# Antibody substitutions against Pasteurella multocida PM0489

The target is UPF0275 protein PM0489: MILSFEYINSFNRLIPICDSCSNYPIGSYVATYIRLFGKNEFEEKGIYDDIVNISIENEFVGFDGIDAFIEGDKVRIGFYLYGKGDEPEDYDPEESEFEIIDRKELIYILKRWKVFIHKPITDPHYQEIIDTKEAYL

The starting antibody Fv, numbered sequentially along each chain: VH: QVQLVQSGAEVKKPGASVKVSCKAFGYTDEYLFMHWVRQAPGQGLEWVGWIIPYNGGTNYAQKFQGRVTMTRDTSISTAYMELSRLRSDDTAVYYCARPGLDSDSGTYRYYWGQGTMVTVSS VL: DIQMTQSPSSVSASVGDRVTIACRASQSIGKRLNWYQQRPGKAPQLLIYAASNLASGVPSRFSGSGSGTDFTLTINSLQPEDFATYYCQQTRRFPYTFGGGTKLEIK

This is the structural model for those sequences.
Amino acid sequence: MILSFEYINSFNRLIPICDSCSNYPIGSYVATYIRLFGKNEFEEKGIYDDIVNISIENEFVGFDGIDAFIEGDKVRIGFYLYGKGDEPEDYDPEESEFEIIDRKELIYILKRWKVFIHKPITDPHYQEIIDTKEAYL
Amino acid sequence: QVQLVQSGAEVKKPGASVKVSCKAFGYTDEYLFMHWVRQAPGQGLEWVGWIIPYNGGTNYAQKFQGRVTMTRDTSISTAYMELSRLRSDDTAVYYCARPGLDSDSGTYRYYWGQGTMVTVSS
Amino acid sequence: DIQMTQSPSSVSASVGDRVTIACRASQSIGKRLNWYQQRPGKAPQLLIYAASNLASGVPSRFSGSGSGTDFTLTINSLQPEDFATYYCQQTRRFPYTFGGGTKLEIK
Repeated sequence: MILSFEYINSFNRLIPICDSCSNYPIGSYVATYIRLFGKNEFEEKGIYDDIVNISIENEFVGFDGIDAFIEGDKVRIGFYLYGKGDEPEDYDPEESEFEIIDRKELIYILKRWKVFIHKPITDPHYQEIIDTKEAYL
Repeated sequence: QVQLVQSGAEVKKPGASVKVSCKAFGYTDEYLFMHWVRQAPGQGLEWVGWIIPYNGGTNYAQKFQGRVTMTRDTSISTAYMELSRLRSDDTAVYYCARPGLDSDSGTYRYYWGQGTMVTVSS
Repeated sequence: DIQMTQSPSSVSASVGDRVTIACRASQSIGKRLNWYQQRPGKAPQLLIYAASNLASGVPSRFSGSGSGTDFTLTINSLQPEDFATYYCQQTRRFPYTFGGGTKLEIK
């Protein structure tokens, strides 16, 4: 998927923003999830550490506003997520609102996001366009 | 930053309806949930439900199913919670809340409205 | 619904004390637990999300731990501004239920 990192004005402050470069919903859930990673989320024992720790399996690593569920080398990101075996009797996976990203791709884009949010803002028009498949290069 | 400003206090009779508004100022993420939480006087917090502003998707606690409706108007950055067939045990402060990122500290936080007191009395 | 049980319901403590508040879920919620602080007459504020992650502006004297069904909030070296009511909330499954609260009072 193709994502952009850039800045937007909010109350006369520049804040980092991640968006999908594709039509809704492609990349939209992933971009929303990434937007919630601030500096503390990358600190030791923050939520990022749970994502890179390969011993973390079949576990939620998301937020209340948007969720993420690690299942092997895949991550489901979105809404109405349930763990494997935790689905309610009336669960319909076709009614779920999520997308799937490789765990390796998610780690790659989060590393790029970490660098981006730690940069001093010197150009308010600065932009990065990132293909998550770069994780495999 | 985000600021959430709610509509003013309301006094209602049993059987009436109330509609509480929550207007967002600043950057808002339309894909993130807007939660509604209530607190009866002297009691704990109770989750009412959520709405996704982008598509209007909702989820309500079973206790409120059939009596609550959450809507939004994205053109004015405002969410609404309407509770019908009011009874005295609906007397509470109603809060809107949403997660976001604090632009000052760069960390995850919740933004809360100031609360709306709804009093249901005969 | 997943029931959340907090203990104790109230605790008296002095400035400088270490306080521990417990929260138990009726079924496994993984790490899907938030802690909130509510001062009298104010909206709640998020302290901790995902069991152990500090929210914006929360001092390092606050910490959270636990996974599955048993969780704790710990306040090291209690300060005057910490006298409030504390709530846990599970965010694993709708409805996102709260615990009954723990009132922390000055001794």

All structures and binding effects described here, however plausible, are computed predictions rather than measurements.

## 1. Heavy Y31H + G57R + G106F, light G30S

Going by predicted binding, would I regret ordering this mutant?

Result: No, predicted binding improves on the start, and this becomes the best design so far.

Three glycines gain side chains that reach the target. Heavy Phe106, in CDR-H3, lies against target Pro16 and Lys39 and forms a backbone hydrogen bond with the lysine. Heavy Arg57 makes a salt bridge with target Glu97, and light Ser30 hydrogen-bonds to target Glu59. Heavy His31 keeps the tyrosine's packing against target Thr32 but not Tyr24. Filling empty space probably helps, though no substitution can be credited alone.

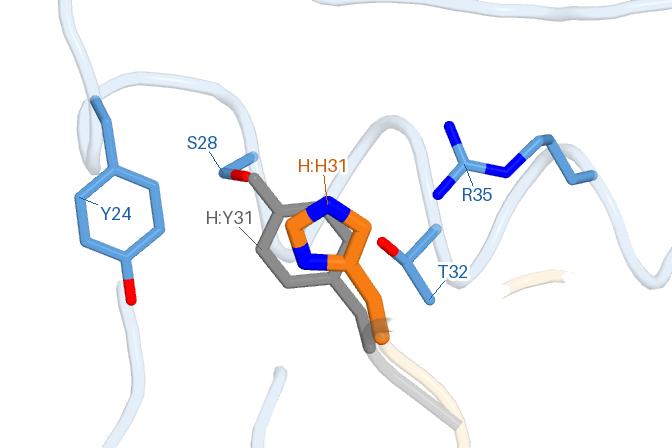
Heavy Y31H is shown with the old side chain gray, the new one orange, and target Tyr24, Ser28, Thr32 and Arg35 blue. In every panel, a dashed line is a polar contact in that particular model; the text goes by what most predictions agree on, which may be fewer bonds.

## 2. Heavy F106T + Y108F + Y110N

Does modelled binding survive these CDR-H3 substitutions intact?

Result: Yes, it is predicted to stay about level. The mutant is not kept.

Heavy Thr106 gives up the ring's packing but retains the backbone bond to target Lys39. Heavy Phe108 still covers target Leu36 and Phe63, although it lacks the hydroxyl that bonded to target Asp64. Heavy Asn110 preserves a hydrogen bond to that aspartate and heavy His35 adds one, which may compensate.

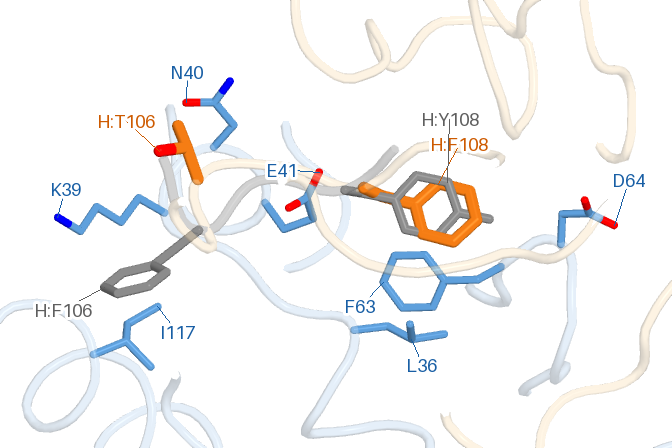
Heavy F106T + Y108F are shown near target Leu36, Lys39, Phe63 and Asp64.

## 3. Heavy F33Q + Y108L, light A50W + R92V

Is this mutant predicted to bind more tightly or more loosely than the best design so far?

Result: Neither; predicted affinity roughly matches, and the substitutions are dropped.

The pose shifts. Heavy Gln33 trades contact with target Gly65 for a hydrogen bond to Tyr80, while heavy Leu108 keeps target Leu36 but loses Phe63 and Asp64. Light Trp50 newly reaches target Phe60 and Phe69, and light Val92 exchanges a salt bridge with target Asp86 for packing against Tyr82 and Pro88. Gains and losses seem to cancel.

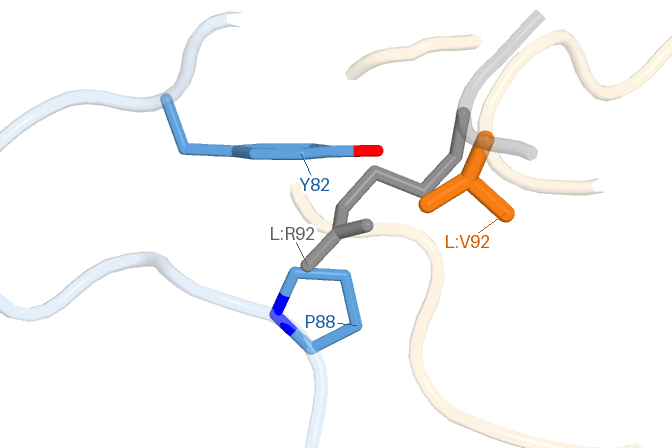
Light R92V is shown by target Tyr82 and Pro88, with the old binder laid onto the new pose.

## 4. Heavy L101I + S103Y, light R32H

Does this mutant show enhanced predicted affinity over the best design so far?

Result: Yes, enhanced in the model, and all three substitutions carry forward.

Two CDR-H3 positions that only grazed the target now settle against it: heavy Ile101 on target Leu36, and heavy Tyr103 on target Ile15 and Pro16. Light His32 stays on target Phe60 and replaces the salt bridge to Asp67 with a hydrogen bond. Burying more nonpolar surface is a likely explanation for the combined gain.

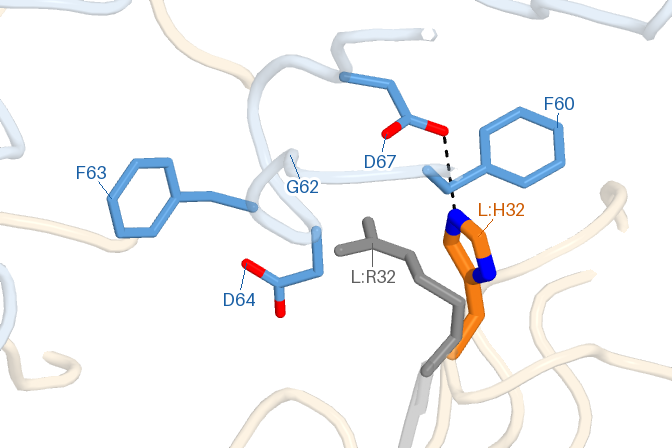
Light R32H is shown with target Phe60, Gly62, Phe63, Asp64 and Asp67.

## 5. Heavy T107H

Assume this substitution is introduced. Is binding predicted to drop?

Result: No, it is predicted to stay about level, so the threonine remains.

Both residues rest against target Asn40, and histidine adds a hydrogen bond to it. That bond may do little more than replace one with water, and some packing is lost elsewhere.

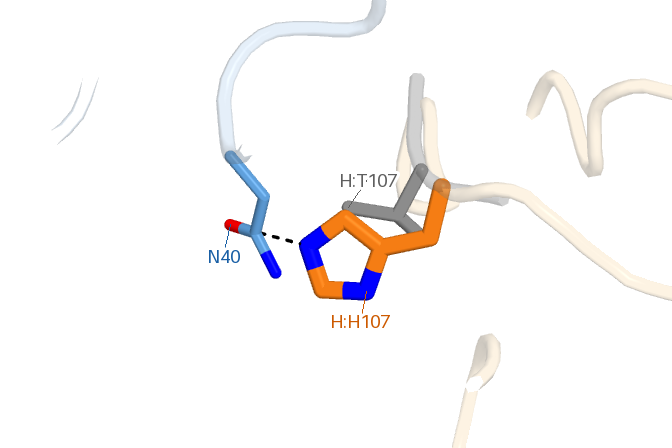
Heavy T107H is shown beside target Asn40.

## 6. Heavy H31Y + R57G + Y103S

Would the predictions make me regret ordering these three reversions?

Result: Probably; predicted binding gets worse, and they are discarded.

Heavy Tyr31 regains target Tyr24 but loses a hydrogen bond to Ser28. Heavy Gly57 abandons the salt bridge with target Glu97, and heavy Ser103 uncovers target Ile15 and Pro16. Any of these losses could matter, and this mutant alone cannot separate them.

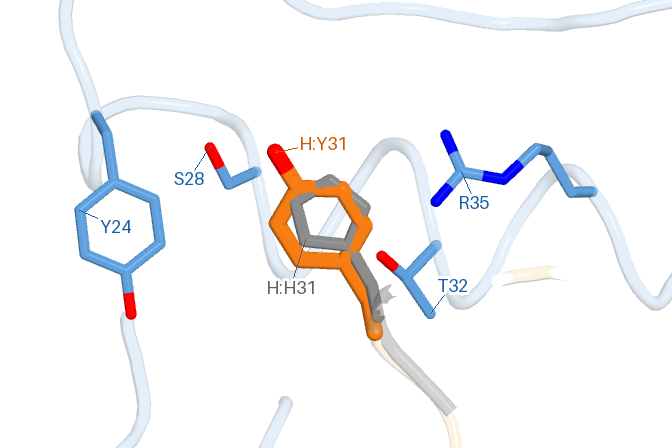
Heavy H31Y is shown with target Tyr24, Ser28, Thr32 and Arg35.

## 7. Heavy Y27M

Does computed binding come through this CDR-H1 substitution intact?

Result: No, it is predicted to weaken, and the tyrosine stays.

Methionine touches the same target residues, Ile8, Ile15 and Ile17, but its backbone no longer hydrogen-bonds to target Ser10. Nearby, heavy Phe25 loses target Phe11. The rigid ring may fit this hydrophobic patch and position the loop better than a flexible chain does.

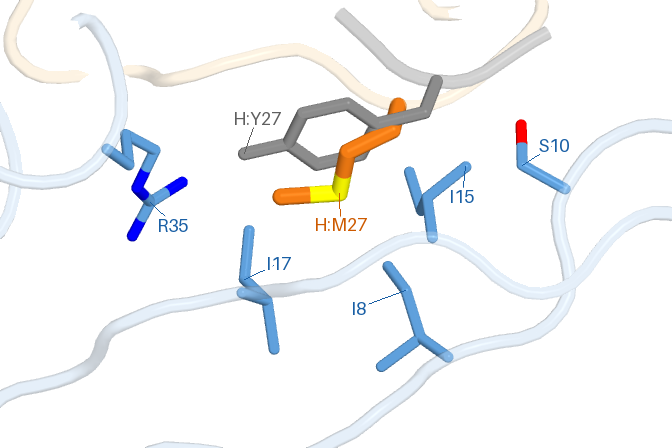
Heavy Y27M is shown among target Ile8, Ser10, Ile15, Ile17 and Arg35.

## 8. Heavy H31E + Y54V + Y110K

Relative to the best design so far, is this a tighter or a looser binder in the model?

Result: Neither; expected affinity is about the same, and the mutant is set aside.

Heavy Glu31 forms a salt bridge with target Arg35, and heavy Lys110 forms one with target Asp64 in place of the tyrosine's hydrogen bond. The shorter heavy Val54 nearly loses touch with target Tyr24. The new charge pairs may only offset lost packing and the cost of shedding water.

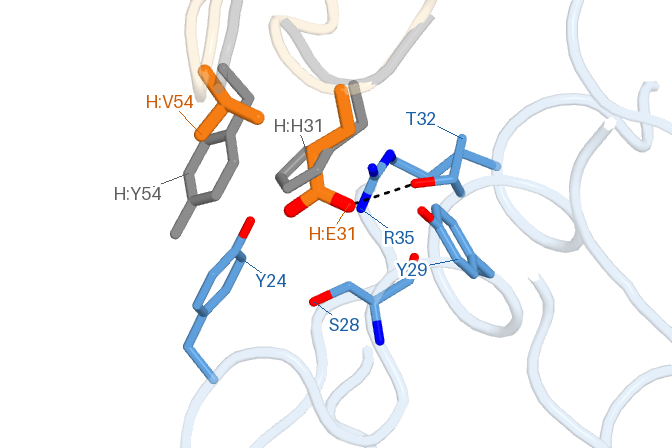
Heavy H31E + Y54V are shown near target Tyr24, Ser28, Thr32 and Arg35.

## 9. Heavy H31L + R57I + F106D, light R92K

Is computed affinity enhanced over the best design so far?

Result: No, it is predicted to be greatly diminished. Nothing is kept.

Heavy Asp106 gains a salt bridge with target Lys39 but loses the ring's contacts with target Pro16, Gly38 and Ile117. Heavy Leu31 and Ile57 swap polar bonds for packing, and light Lys92 leaves target Tyr82 for Asp86. Heavy Tyr108 and Tyr110 both lose their hydrogen bonds to target Asp64. A charge beside a largely nonpolar patch is plausibly costly, but it is only one suspect.

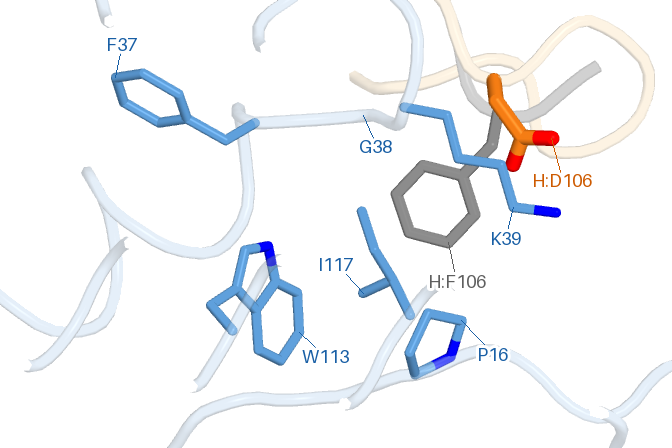
Heavy F106D is shown with target Pro16, Gly38, Lys39 and Ile117.

## 10. Heavy R57G

Suppose this CDR-H2 reversion is made alone. Is binding predicted to fall?

Result: No, it is predicted to hold about level. The arginine stays in the design.

Glycine loses the salt bridge to target Glu97 and the hydrogen bond to the backbone of target Glu95, so both appear dispensable. Suspicion for the decline in mutant 6 therefore shifts toward heavy Y103S or H31Y.

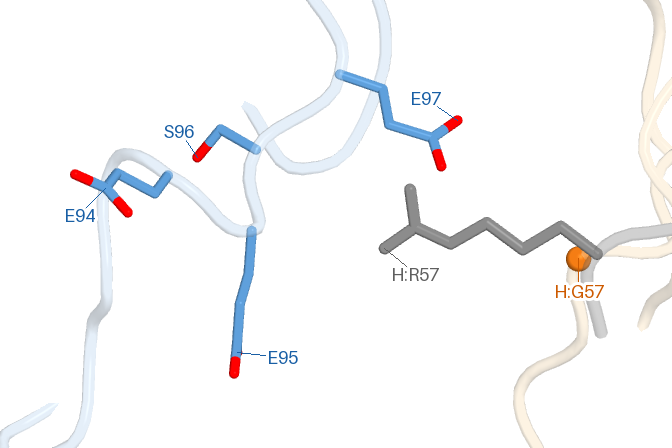
Heavy R57G is shown beside target Glu94, Glu95, Ser96 and Glu97.

## 11. Light F94P

Is this a substitution I would regret ordering, judging by modelled binding?

Result: No, predicted binding improves slightly, making this the best design so far.

Proline rests on target Tyr80 just as phenylalanine did, so its own contacts do not explain the gain. It may stiffen CDR-L3 or let its neighbors adjust: heavy Trp50 gains a hydrogen bond to target Tyr80, and light Ser30 and Lys31 now lie against target Phe60.

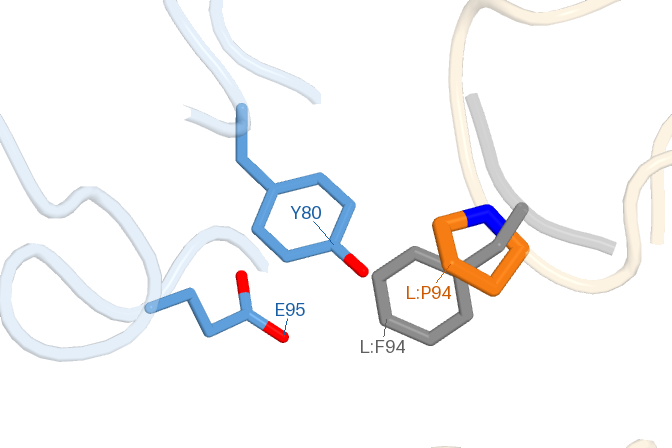
Light F94P is shown with target Tyr80 and Glu95.

## 12. Heavy H31L + R57K + F106L, light H32S

Does predicted binding survive these substitutions intact?

Result: Yes, essentially intact in the model, but none carries forward.

Heavy Lys57 preserves the salt bridge with target Glu97, and heavy Leu106 still covers target Pro16, Lys39 and Ile117. Heavy Leu31 only brushes the target, while light Ser32 loses target Phe60 and Asp67. Neither histidine seems essential in this combination.

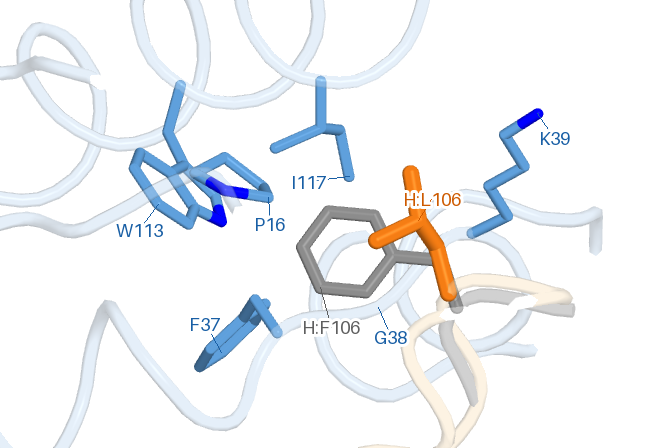
Heavy F106L is shown near target Pro16, Gly38, Lys39 and Ile117.

## 13. Heavy H31L + I101L + S105G + F106L

Is this mutant expected to be a tighter or a looser binder than the best design so far?

Result: Looser, by prediction, and it is discarded.

Heavy Leu101 slips out of close contact with target Leu36, and heavy Leu106 misses target Gly38 and Ile117. Heavy Leu31 moves from target Thr32 to Tyr24 and Ser28, while heavy Gly105, like the serine, hardly reaches target Lys39. Since mutant 12 tolerates heavy H31L + F106L, the likelier causes are side-chain shape at heavy 101 or added loop flexibility from glycine.

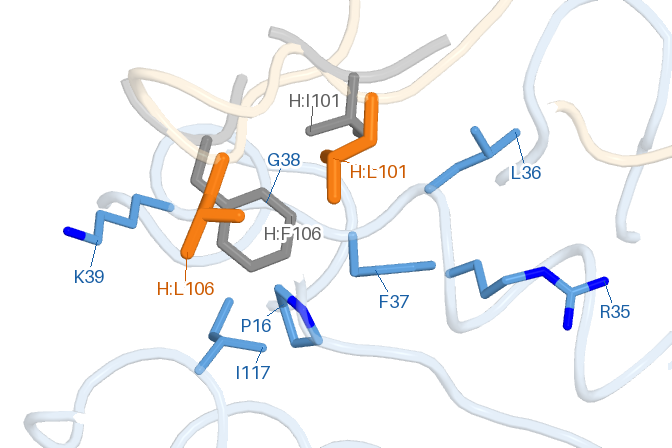
Heavy F106L + I101L are shown with target Pro16, Leu36, Lys39 and Ile117.

## 14. Heavy I101Q + Y103S + Y108D, light H32R

Does the model give this mutant enhanced affinity over the best design so far?

Result: No, predicted affinity is sharply diminished, and the mutant is dropped.

The pose shifts. Heavy Gln101 loses target Leu36, heavy Ser103 loses target Ile15 and Pro16, and heavy Asp108 leaves target Leu36, Phe63 and Asp64 for a hydrogen bond to Asn40. Light Arg32 restores a salt bridge with target Asp67. Stripping three hydrophobic contacts from CDR-H3 together probably outweighs that gain.

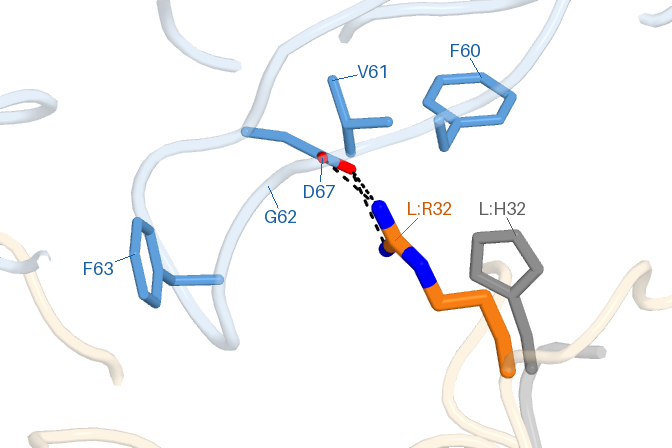
Light H32R is shown by target Phe60, Phe63 and Asp67, with the old binder laid onto the new pose.

## 15. Heavy H31Y + I101W, light Y49K + L54S

Assume these substitutions are introduced. Is binding predicted to drop?

Result: No, it is predicted to stay about level, and the best design so far stands.

Heavy Trp101 trades target Leu36 for Ile15 and Pro16, perhaps an equivalent hydrophobic contact. Light Lys49 loses the hydrogen bond to target Glu41, and light Ser54 gives up only a marginal contact. Heavy Tyr31 regains target Tyr24, and its tolerance here points tentatively to heavy Y103S as the cost in mutant 6.

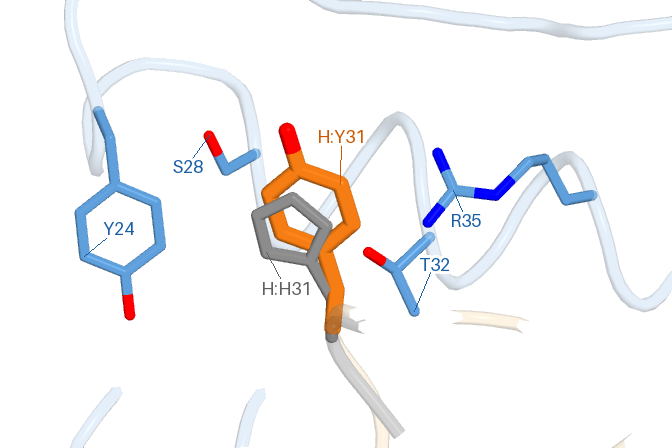
Heavy H31Y is shown near target Tyr24, Ser28, Thr32 and Arg35.

## What this target wants from a binder

The overall best is mutant 11, predicted to bind far better than the start. It carries heavy Y31H + G57R + L101I + S103Y + G106F and light G30S + R32H + F94P.

Its sequence: VH: QVQLVQSGAEVKKPGASVKVSCKAFGYTDEHLFMHWVRQAPGQGLEWVGWIIPYNGRTNYAQKFQGRVTMTRDTSISTAYMELSRLRSDDTAVYYCARPGIDYDSFTYRYYWGQGTMVTVSS VL: DIQMTQSPSSVSASVGDRVTIACRASQSISKHLNWYQQRPGKAPQLLIYAASNLASGVPSRFSGSGSGTDFTLTINSLQPEDFATYYCQQTRRPPYTFGGGTKLEIK

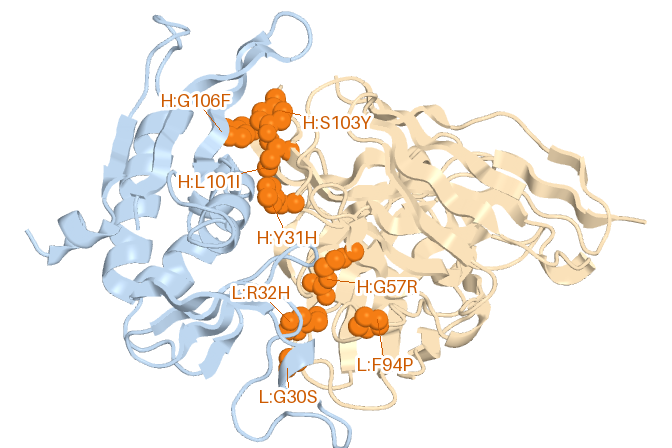
The final complex is shown with the target pale blue, the binder pale orange, and side chains that differ from the start as orange spheres.

The predictions favor a CDR-H3 that covers the target's nonpolar surface: heavy Ile101 and Tyr108 on target Leu36, heavy Tyr103 on target Ile15 and Pro16, and heavy Phe106 on target Pro16 and Ile117. Within combined mutants, heavy 101 also accepts tryptophan, 106 leucine or threonine, and 108 phenylalanine or leucine. Single substitutions favor tyrosine over methionine at heavy 27 and, slightly, proline over phenylalanine at light 94.

Target Asp64 finds a polar partner in tyrosine, asparagine or lysine at heavy 110. Heavy 31 is permissive, and extra polar bonds from heavy 57 or 107 add little predicted affinity. The predictions argue against aspartate at heavy 106 or 108 and against glutamine at 101 or serine at 103, although each of these warnings comes from several substitutions made together.